The starting design, a 72-residue minibinder with two helices, had no confidently modelled position on its target, a MoaD/ThiS family protein from a Chloroflexota bacterium. All structures and binding outcomes described here were computed, and none was measured.

Target sequence: MRSRWSLRGDLVRYFDGGDDLRSPEVHMERSMALVFIPALMRPRTGGKDRVEVEGRTLRQVIENLDQMFPGMKALIVTDGGLSPGVALAVNGEPTEEGLLMDVPEGAEVQILPAIGGG

Starting design: SKRREIRRARERYRRKFRPAVEKYDRAHAKILEKYASAIEQGRLTDRAEARMQRELARAWREFMAAVRRIRQ

Modelled complex:
Amino acid sequence: MRSRWSLRGDLVRYFDGGDDLRSPEVHMERSMALVFIPALMRPRTGGKDRVEVEGRTLRQVIENLDQMFPGMKALIVTDGGLSPGVALAVNGEPTEEGLLMDVPEGAEVQILPAIGGG
Amino acid sequence: SKRREIRRARERYRRKFRPAVEKYDRAHAKILEKYASAIEQGRLTDRAEARMQRELARAWREFMAAVRRIRQ
């Protein structure tokens, strides 16, 4: 079953990443976040609506989420930025800085479908 | 005290923000379900797509308005 949010046929680019920072084991200031998964993406997380993920920035959180559930990064990140139709919030603050936004320890991160490539 | 005010603000934020996110997620899914058959069959006309996009934009605007109120 290919239950997807075929809203726009938007490009969901699959990259292998190739980034050695996907799982930094060296802890300078470790931070865990609770990531909320929107309904459309839950098939990719085994039906989970929230997942604890390590990371100090949204990019790190998304890369670590992808290691846990391969394919998630491709849905959220396109060409190094947020995919069209995806928005992120940290503790209720929609990001204006994109993937560089800091994620404080214990933060709640929401992945949301959005309009206009938000 | 300031600590008590910060704790109360954080509690209000979590109590109001999470329900707002869930409401938006459901509204978004319901709108897509309304048009799902036409999309799957490749029969979504330009007019129908425009209606769908306006409905989605309204849901998004209402969500963002709720977020702004919570921040106050």
């Amino acid at each position: 079953m290919r239950s997807r949010w075929s809203l726009r046929g938007d490009l969901v680019r699959y990259f292998d990443g190739g980034d050695d920072l996907r799982s930094p084991e060296v802890h300078m200031e470790r931070s865990m976040a609770l990531v909320f998964i929107p309904a459309l993406m839950r098939p990719r997380t085994g039906g989970k609506d929230r997942v604890e993920v390590e990371g100090r920035t949204l990019r790190q959180v998304i890369e670590n989420l992808d290691q846990m559930f391969p394919g998630m990064k491709a849905l959220i990140v396109t060409d190094g930025g947020l995919s069209p139709g995806v928005a992120l919030a940290v503790n209720g603050e929609p990001t204006e800085e994109g993937l560089l936004m800091d994620v404080p320890e214990g933060a709640e991160v929401q992945i949301l479908p959005a309009i206009g490539g938000g | 005290s300031k600590r008590r005010e910060i704790r109360r603000a954080r509690e209000r934020y979590r109590r109001k923000f999470r329900p707002a996110v869930e409401k938006y997620d459901r509204a978004h899914a319901k709108i897509l379900e309304k048009y799902a058959s036409a999309i799957e069959q490749g029969r979504l006309t330009d007019r129908a797509e425009a209606r769908m996009q306006r409905e989605l934009a309204r849901a998004w605007r209402e969500f963002m308005a709720a977020v702004r109120r919570i921040r106050q």

Each trial was compared with the baseline, the best design up to that point. Residues belong to the binder unless identified as the target's.

Trial 1 put threonine in place of Tyr13 and lysine in place of Arg71, and predicted binding was reduced. Neither design docked convincingly, so contacts could not explain the difference. The starting design remained the baseline.

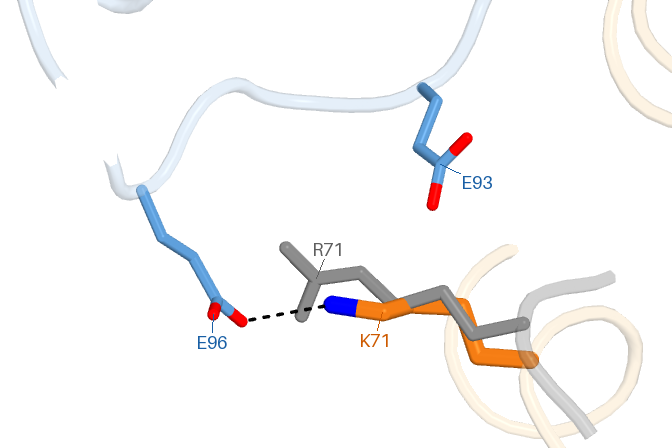
Lysine in place of Arg71 near target Glu93 and Glu96, with the old binder overlaid on the new pose (old side chain gray, new orange, target residues blue). The close-ups each come from a single predicted structure, whose polar contacts are dashed; only those that persist from model to model count as bonds in the text.

In trial 2, histidine in place of Tyr13 and lysine in place of Asp46 greatly improved predicted binding. A defined pose emerged, with His13 on the first helix brushing the target's Asn91–Gly92 loop and Lys46 on the second making no lasting contact. The smaller, polar ring may have suited that loop, but such light contact hardly explained the gain. Both swaps entered the baseline.

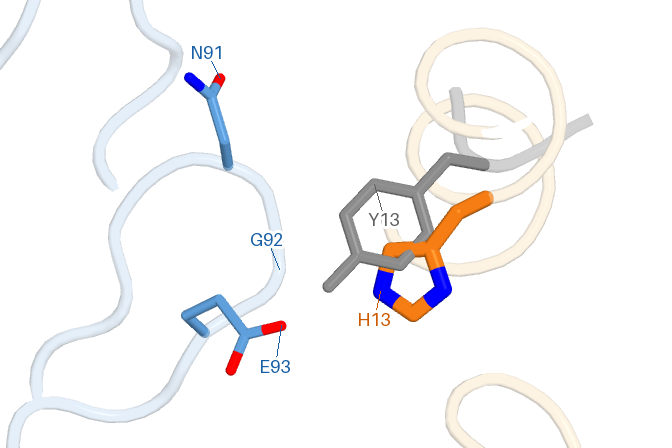
Histidine in place of Tyr13, with target Asn91, Gly92 and Glu93.

Trial 3, with tyrosine in place of Leu56 and lysine in place of Phe63, gave a much poorer predicted binder. These second-helix residues had rested on target Ile115 and Leu112, respectively, and the variant had no reliable pose. Adding a hydroxyl and a charge probably suited this hydrophobic surface badly.

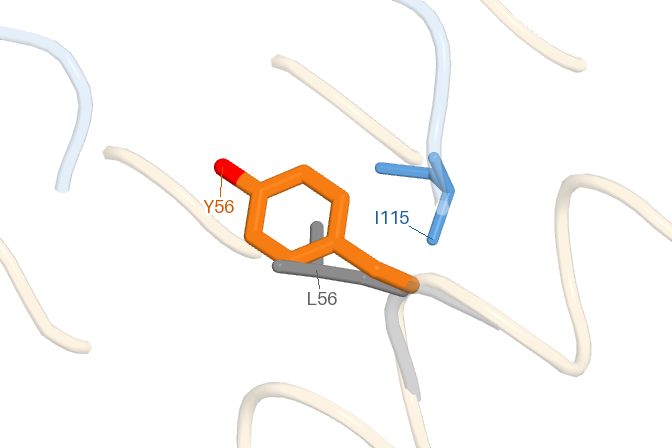
Tyrosine in place of Leu56, overlaid on the baseline pose near target Ile115.

Trial 4 combined glutamate in place of Arg14 with leucine in place of Phe17, and was predicted to be strongly deleterious. Arg14 had formed a salt bridge with target Glu108, while Phe17 had covered target Ala89, Gly92 and Gln110. Charge repulsion and the loss of a flat ring could each have unsettled the pose, which became uncertain.

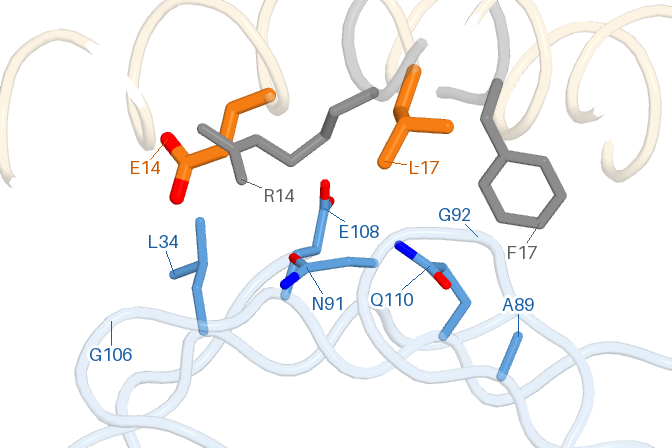
Glutamate in place of Arg14 and leucine in place of Phe17, with target residues including Ala89, Gly92, Glu108 and Gln110.

With glutamate in place of Arg14 and valine in place of Ala29, trial 5 sharply reduced predicted binding. No dependable pose remained. Ala29 had only grazed target Ala39, so the charge reversal opposite target Glu108 seemed the likelier cause, although it was not tested alone.

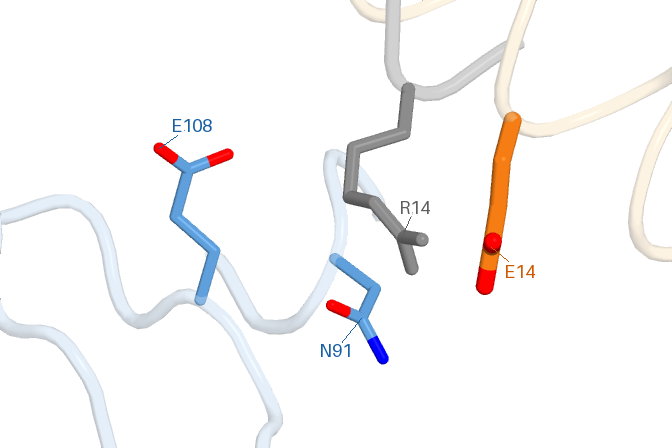
Glutamate in place of Arg14, with target Asn91 and Glu108.

Serine in place of Arg18 and isoleucine in place of Trp60 made trial 6 a far poorer predicted binder. Arg18 had lain against target Phe36 and paired with target Glu108, despite the like charge of target Arg50 nearby. Trp60 had spanned target Leu112, Ala114 and Ile115. The smaller replacements presumably gave up both charge pairing and buried surface, and the binder no longer settled.

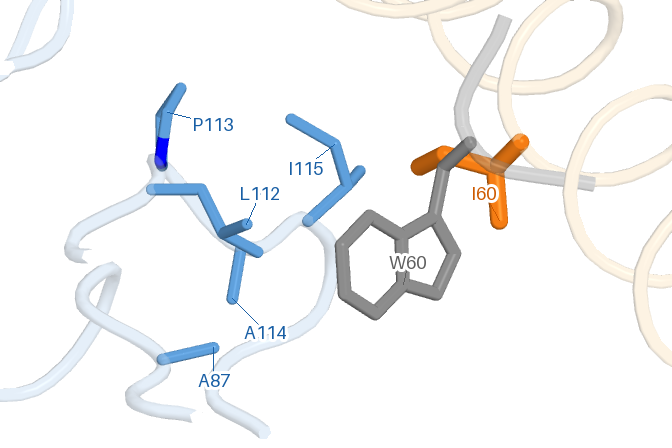
Isoleucine in place of Trp60, overlaid on the baseline pose beside target Ala87 and Leu112 through Ile115.

Trial 7 introduced methionine in place of Tyr24 and phenylalanine in place of Met52, and predicted binding was improved. Met24 kept the contact with target Leu112 but lost the tyrosine's packing and backbone hydrogen bond at target Pro113. Phe52 reached target Leu7, whereas the methionine had held no steady contact. The pose shifted, giving hydrogen bonds from Arg10 to the backbone of target Glu105 and from His13 to target Glu93, while Phe17 left target Ala89 and Gln110. The new hydrophobic and polar contacts may together have outweighed the losses, and this design became the baseline.

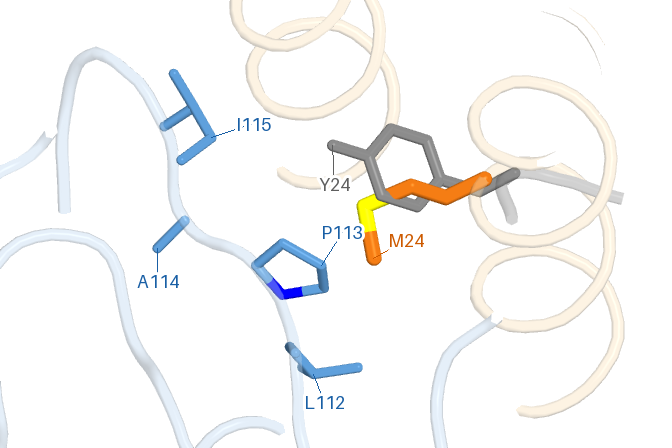
Methionine in place of Tyr24, with target Leu112 through Ile115.

In trial 8, phenylalanine in place of both Arg14 and Leu32 was predicted to be highly deleterious. Arg14 had hydrogen-bonded to target Asn91 and the backbone of target Gly106, besides pairing with target Glu108, none of which a phenyl ring could do. Leu32 had fitted against the target's helical Ala39 and Leu40, where a ring may have been too bulky. The variant could not be placed with confidence.

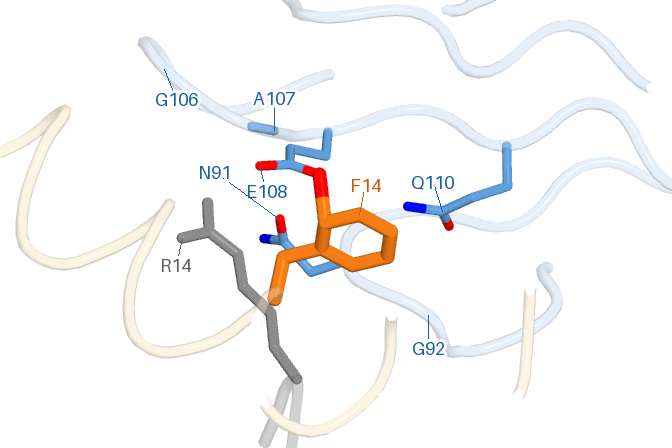
Phenylalanine in place of Arg14, with target residues including Asn91, Gly106 and Glu108.

Trial 9 placed aspartate in place of Glu49 and lysine in place of Leu56, greatly reducing predicted binding. Glu49 had leaned on target Leu7, and Leu56 on target Leu40 and Ile115. Burying a charge between these last two would be costly, which may explain why the docking became indistinct.

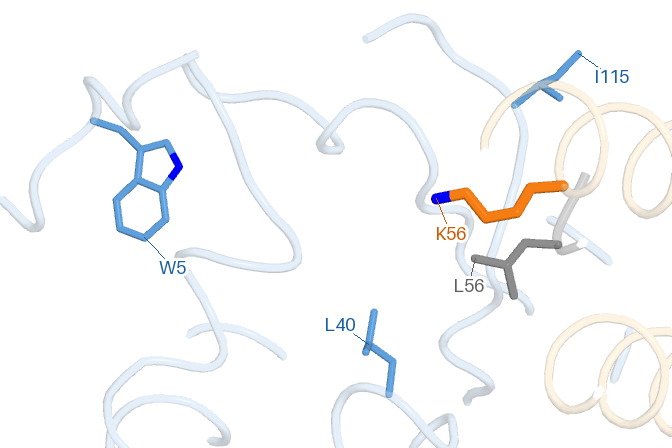
Lysine in place of Leu56, with target Trp5, Leu40 and Ile115.

Threonine in place of Arg14 and phenylalanine in place of Arg18, in trial 10, produced a much poorer predicted binder. In a shifted pose, Thr14 made no consistent contact and Phe18 lay against target Glu108 and Gln110. Both salt bridges to target Glu108 were gone, and added packing, including Val21 on target Phe36 and Leu112, apparently did not compensate.

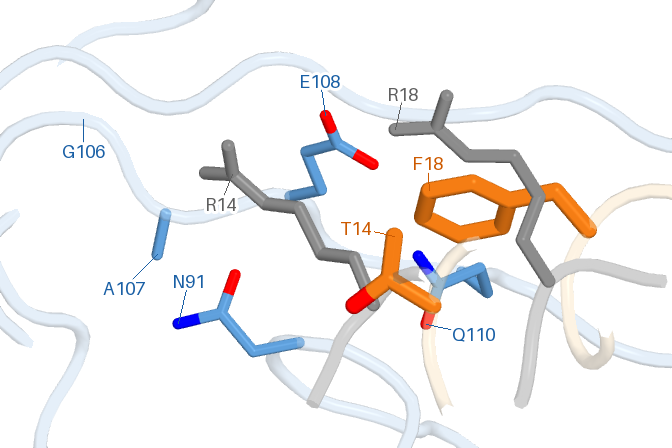
Threonine in place of Arg14 and phenylalanine in place of Arg18, with target residues including Asn91, Glu108 and Gln110.

Trial 11 used glutamate in place of Met24 and glutamine in place of Glu49, and predicted binding was heavily reduced. The old residues had touched target Leu112 and Leu7, respectively, and the new design found no firm position. Glutamine preserved the shape of Glu49, making the new charge beside the target's hydrophobic Leu112 the more plausible problem.

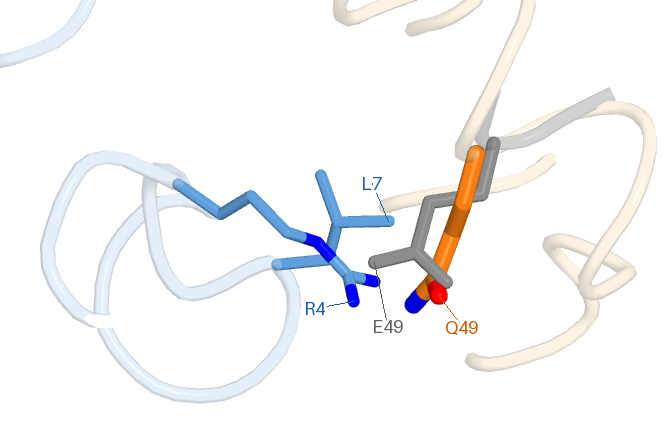
Glutamine in place of Glu49, overlaid on the baseline pose near target Arg4 and Leu7.

For trial 12, threonine in place of Phe17 and lysine in place of Arg18 were predicted to be very deleterious. Threonine probably could not reproduce the ring's coverage of target Gly92 and Glu93. Lysine kept the charge that had paired with target Glu108, but offered less reach and fewer hydrogen bonds. The resulting pose was unreliable.

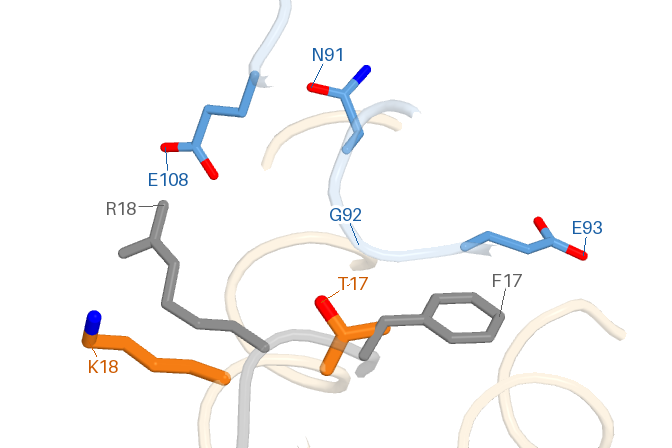
Threonine in place of Phe17 and lysine in place of Arg18, overlaid on the baseline pose near target Asn91 through Glu93 and Glu108.

Trial 13, carrying tyrosine in place of Glu49 and alanine in place of Leu56, was a poorer predicted binder. Position 49 lost its contact with target Leu7, and Ala56 still met target Ile115 but no longer target Leu40. Ala57 also left target Ile115, suggesting looser hydrophobic packing along the second helix.

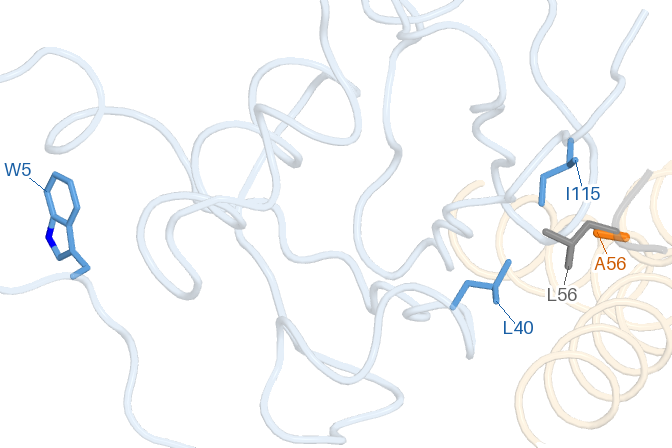
Alanine in place of Leu56, with target Trp5, Leu40 and Ile115.

In trial 14, tyrosine in place of Phe17 and valine in place of Leu56 markedly reduced predicted binding. Tyr17 retained the ring's contacts and added a hydrogen bond to target Glu93. Val56, however, touched target Gly116 instead of Leu40 and Ile115. The lost packing may have outweighed the new bond, though the hydroxyl could have carried its own cost.

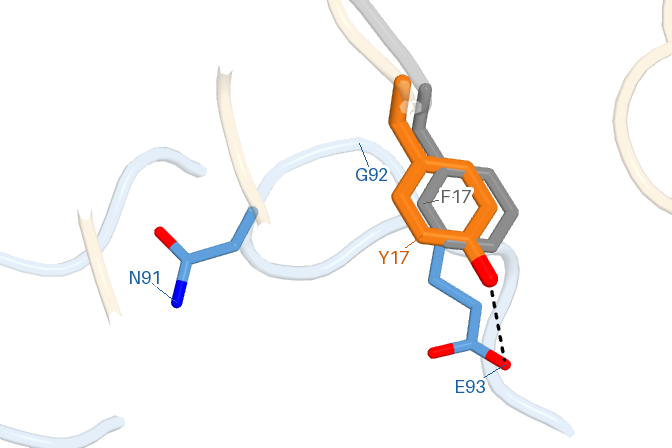
Tyrosine in place of Phe17, with target Asn91, Gly92 and Glu93.

Trial 15 paired methionine in place of Trp60 with leucine in place of Arg71, and a far poorer predicted binder resulted. Trp60 had covered target Ala87, Leu112, Ala114 and Gly117. Arg71 had formed a salt bridge with target Glu93 and a hydrogen bond to the backbone of target Pro94. Losing the broad ring, the charge or both could explain the absence of a settled pose.

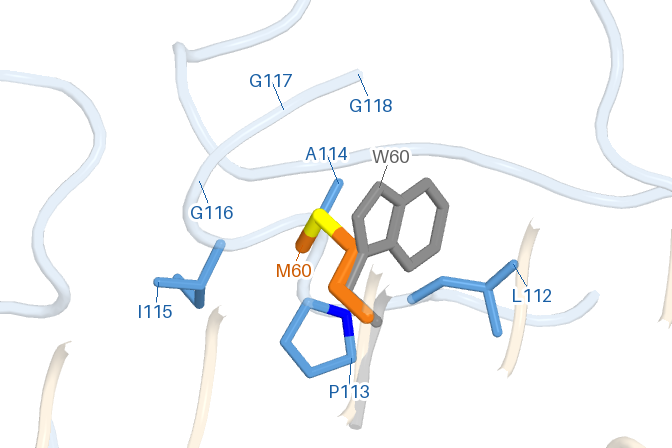
Methionine in place of Trp60, overlaid on the baseline pose beside target Leu112 through Gly118.

Phenylalanine in place of both His13 and Leu56 was predicted to be deleterious in trial 16. Phe13 touched target Gly92 but lacked the histidine's hydrogen bond to target Glu93. Phe56 kept target Leu40 and Ile115 and added Pro113. The pose shifted, and Arg10 and Arg14 lost their hydrogen bonds to the target backbone, so extra packing seemed to come at the expense of polar contacts.

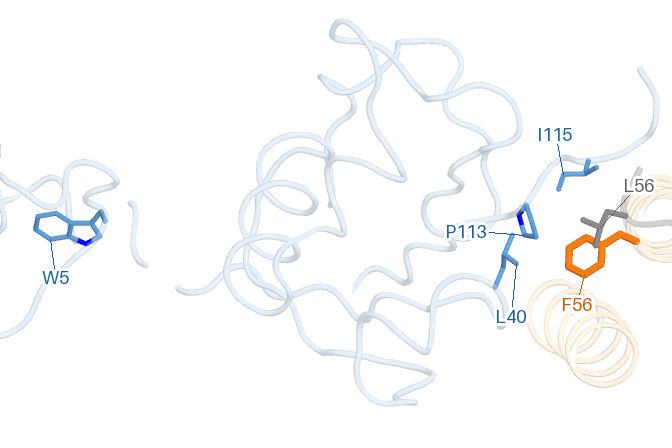
Phenylalanine in place of Leu56, with target Trp5, Leu40, Pro113 and Ile115.

Trial 17 put glutamate in place of Pro19 and leucine in place of Gln53, and predicted binding was improved. Position 19 had no stable target contact before or after. Leu53 only skimmed target Ile115, as the glutamine had done with target Trp5 and Ile115. Removing a proline may have regularized the first helix, although neither swap was isolated. Along that helix, His13 gained a hydrogen bond to the backbone of target Gly92, Phe17 regained target Ala89, and Arg10 lost its contacts with target Asn91 and Glu105. Both swaps were carried forward.

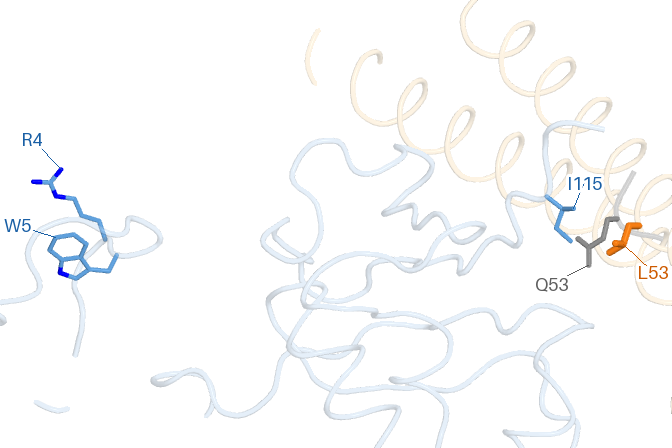
Leucine in place of Gln53, with target Arg4, Trp5 and Ile115.

In trial 18, glutamate in place of Arg14 and histidine in place of Phe63 severely reduced predicted binding. The swaps removed the arginine's bonds to target Asn91, Gly106 and Glu108 and put a more polar ring where Phe63 had met target Leu112. Either could have caused the loss of a clear pose, and the baseline stood.

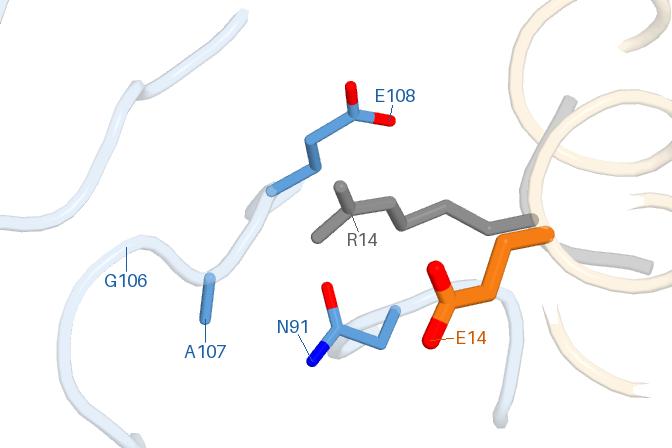
Glutamate in place of Arg14, overlaid on the baseline pose near target Asn91 and Gly106 through Glu108.

The best design came from trial 17. It differed from the start at His13, Glu19, Met24, Lys46, Phe52 and Leu53, and was a far better predicted binder, with a confidently modelled interface.

Final design: SKRREIRRARERHRRKFREAVEKMDRAHAKILEKYASAIEQGRLTKRAEARFLRELARAWREFMAAVRRIRQ

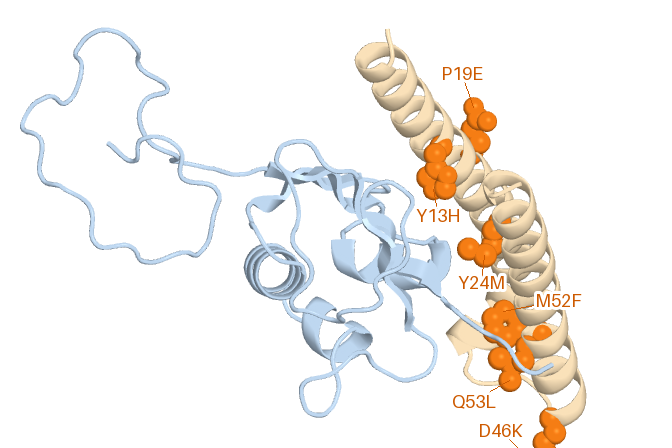
The final complex, with the target pale blue, the binder pale orange and side chains differing from the start as orange spheres.

Because swaps always came in pairs, preferences at single positions remained inferences. On the first helix, the predictions favored arginines at 14 and 18 facing target Glu108, histidine at 13 bonding to target Gly92 and Glu93, and phenylalanine at 17 over target Ala89, Gly92 and Gln110. Val21 and Leu32 added hydrophobic contact, while Glu22 and Asp25 paired with target Arg50 and Arg42, respectively. On the second helix, they favored leucine at 56, tryptophan at 60 and phenylalanine at 63 along the target's Leu112–Ile115 stretch, with Arg71 meeting target Glu93. They weighed against replacing Arg14, especially with an acid, against shrinking the side chains at 17, 56 or 60, and against introducing charged or polar groups beside target Leu112 and Ile115.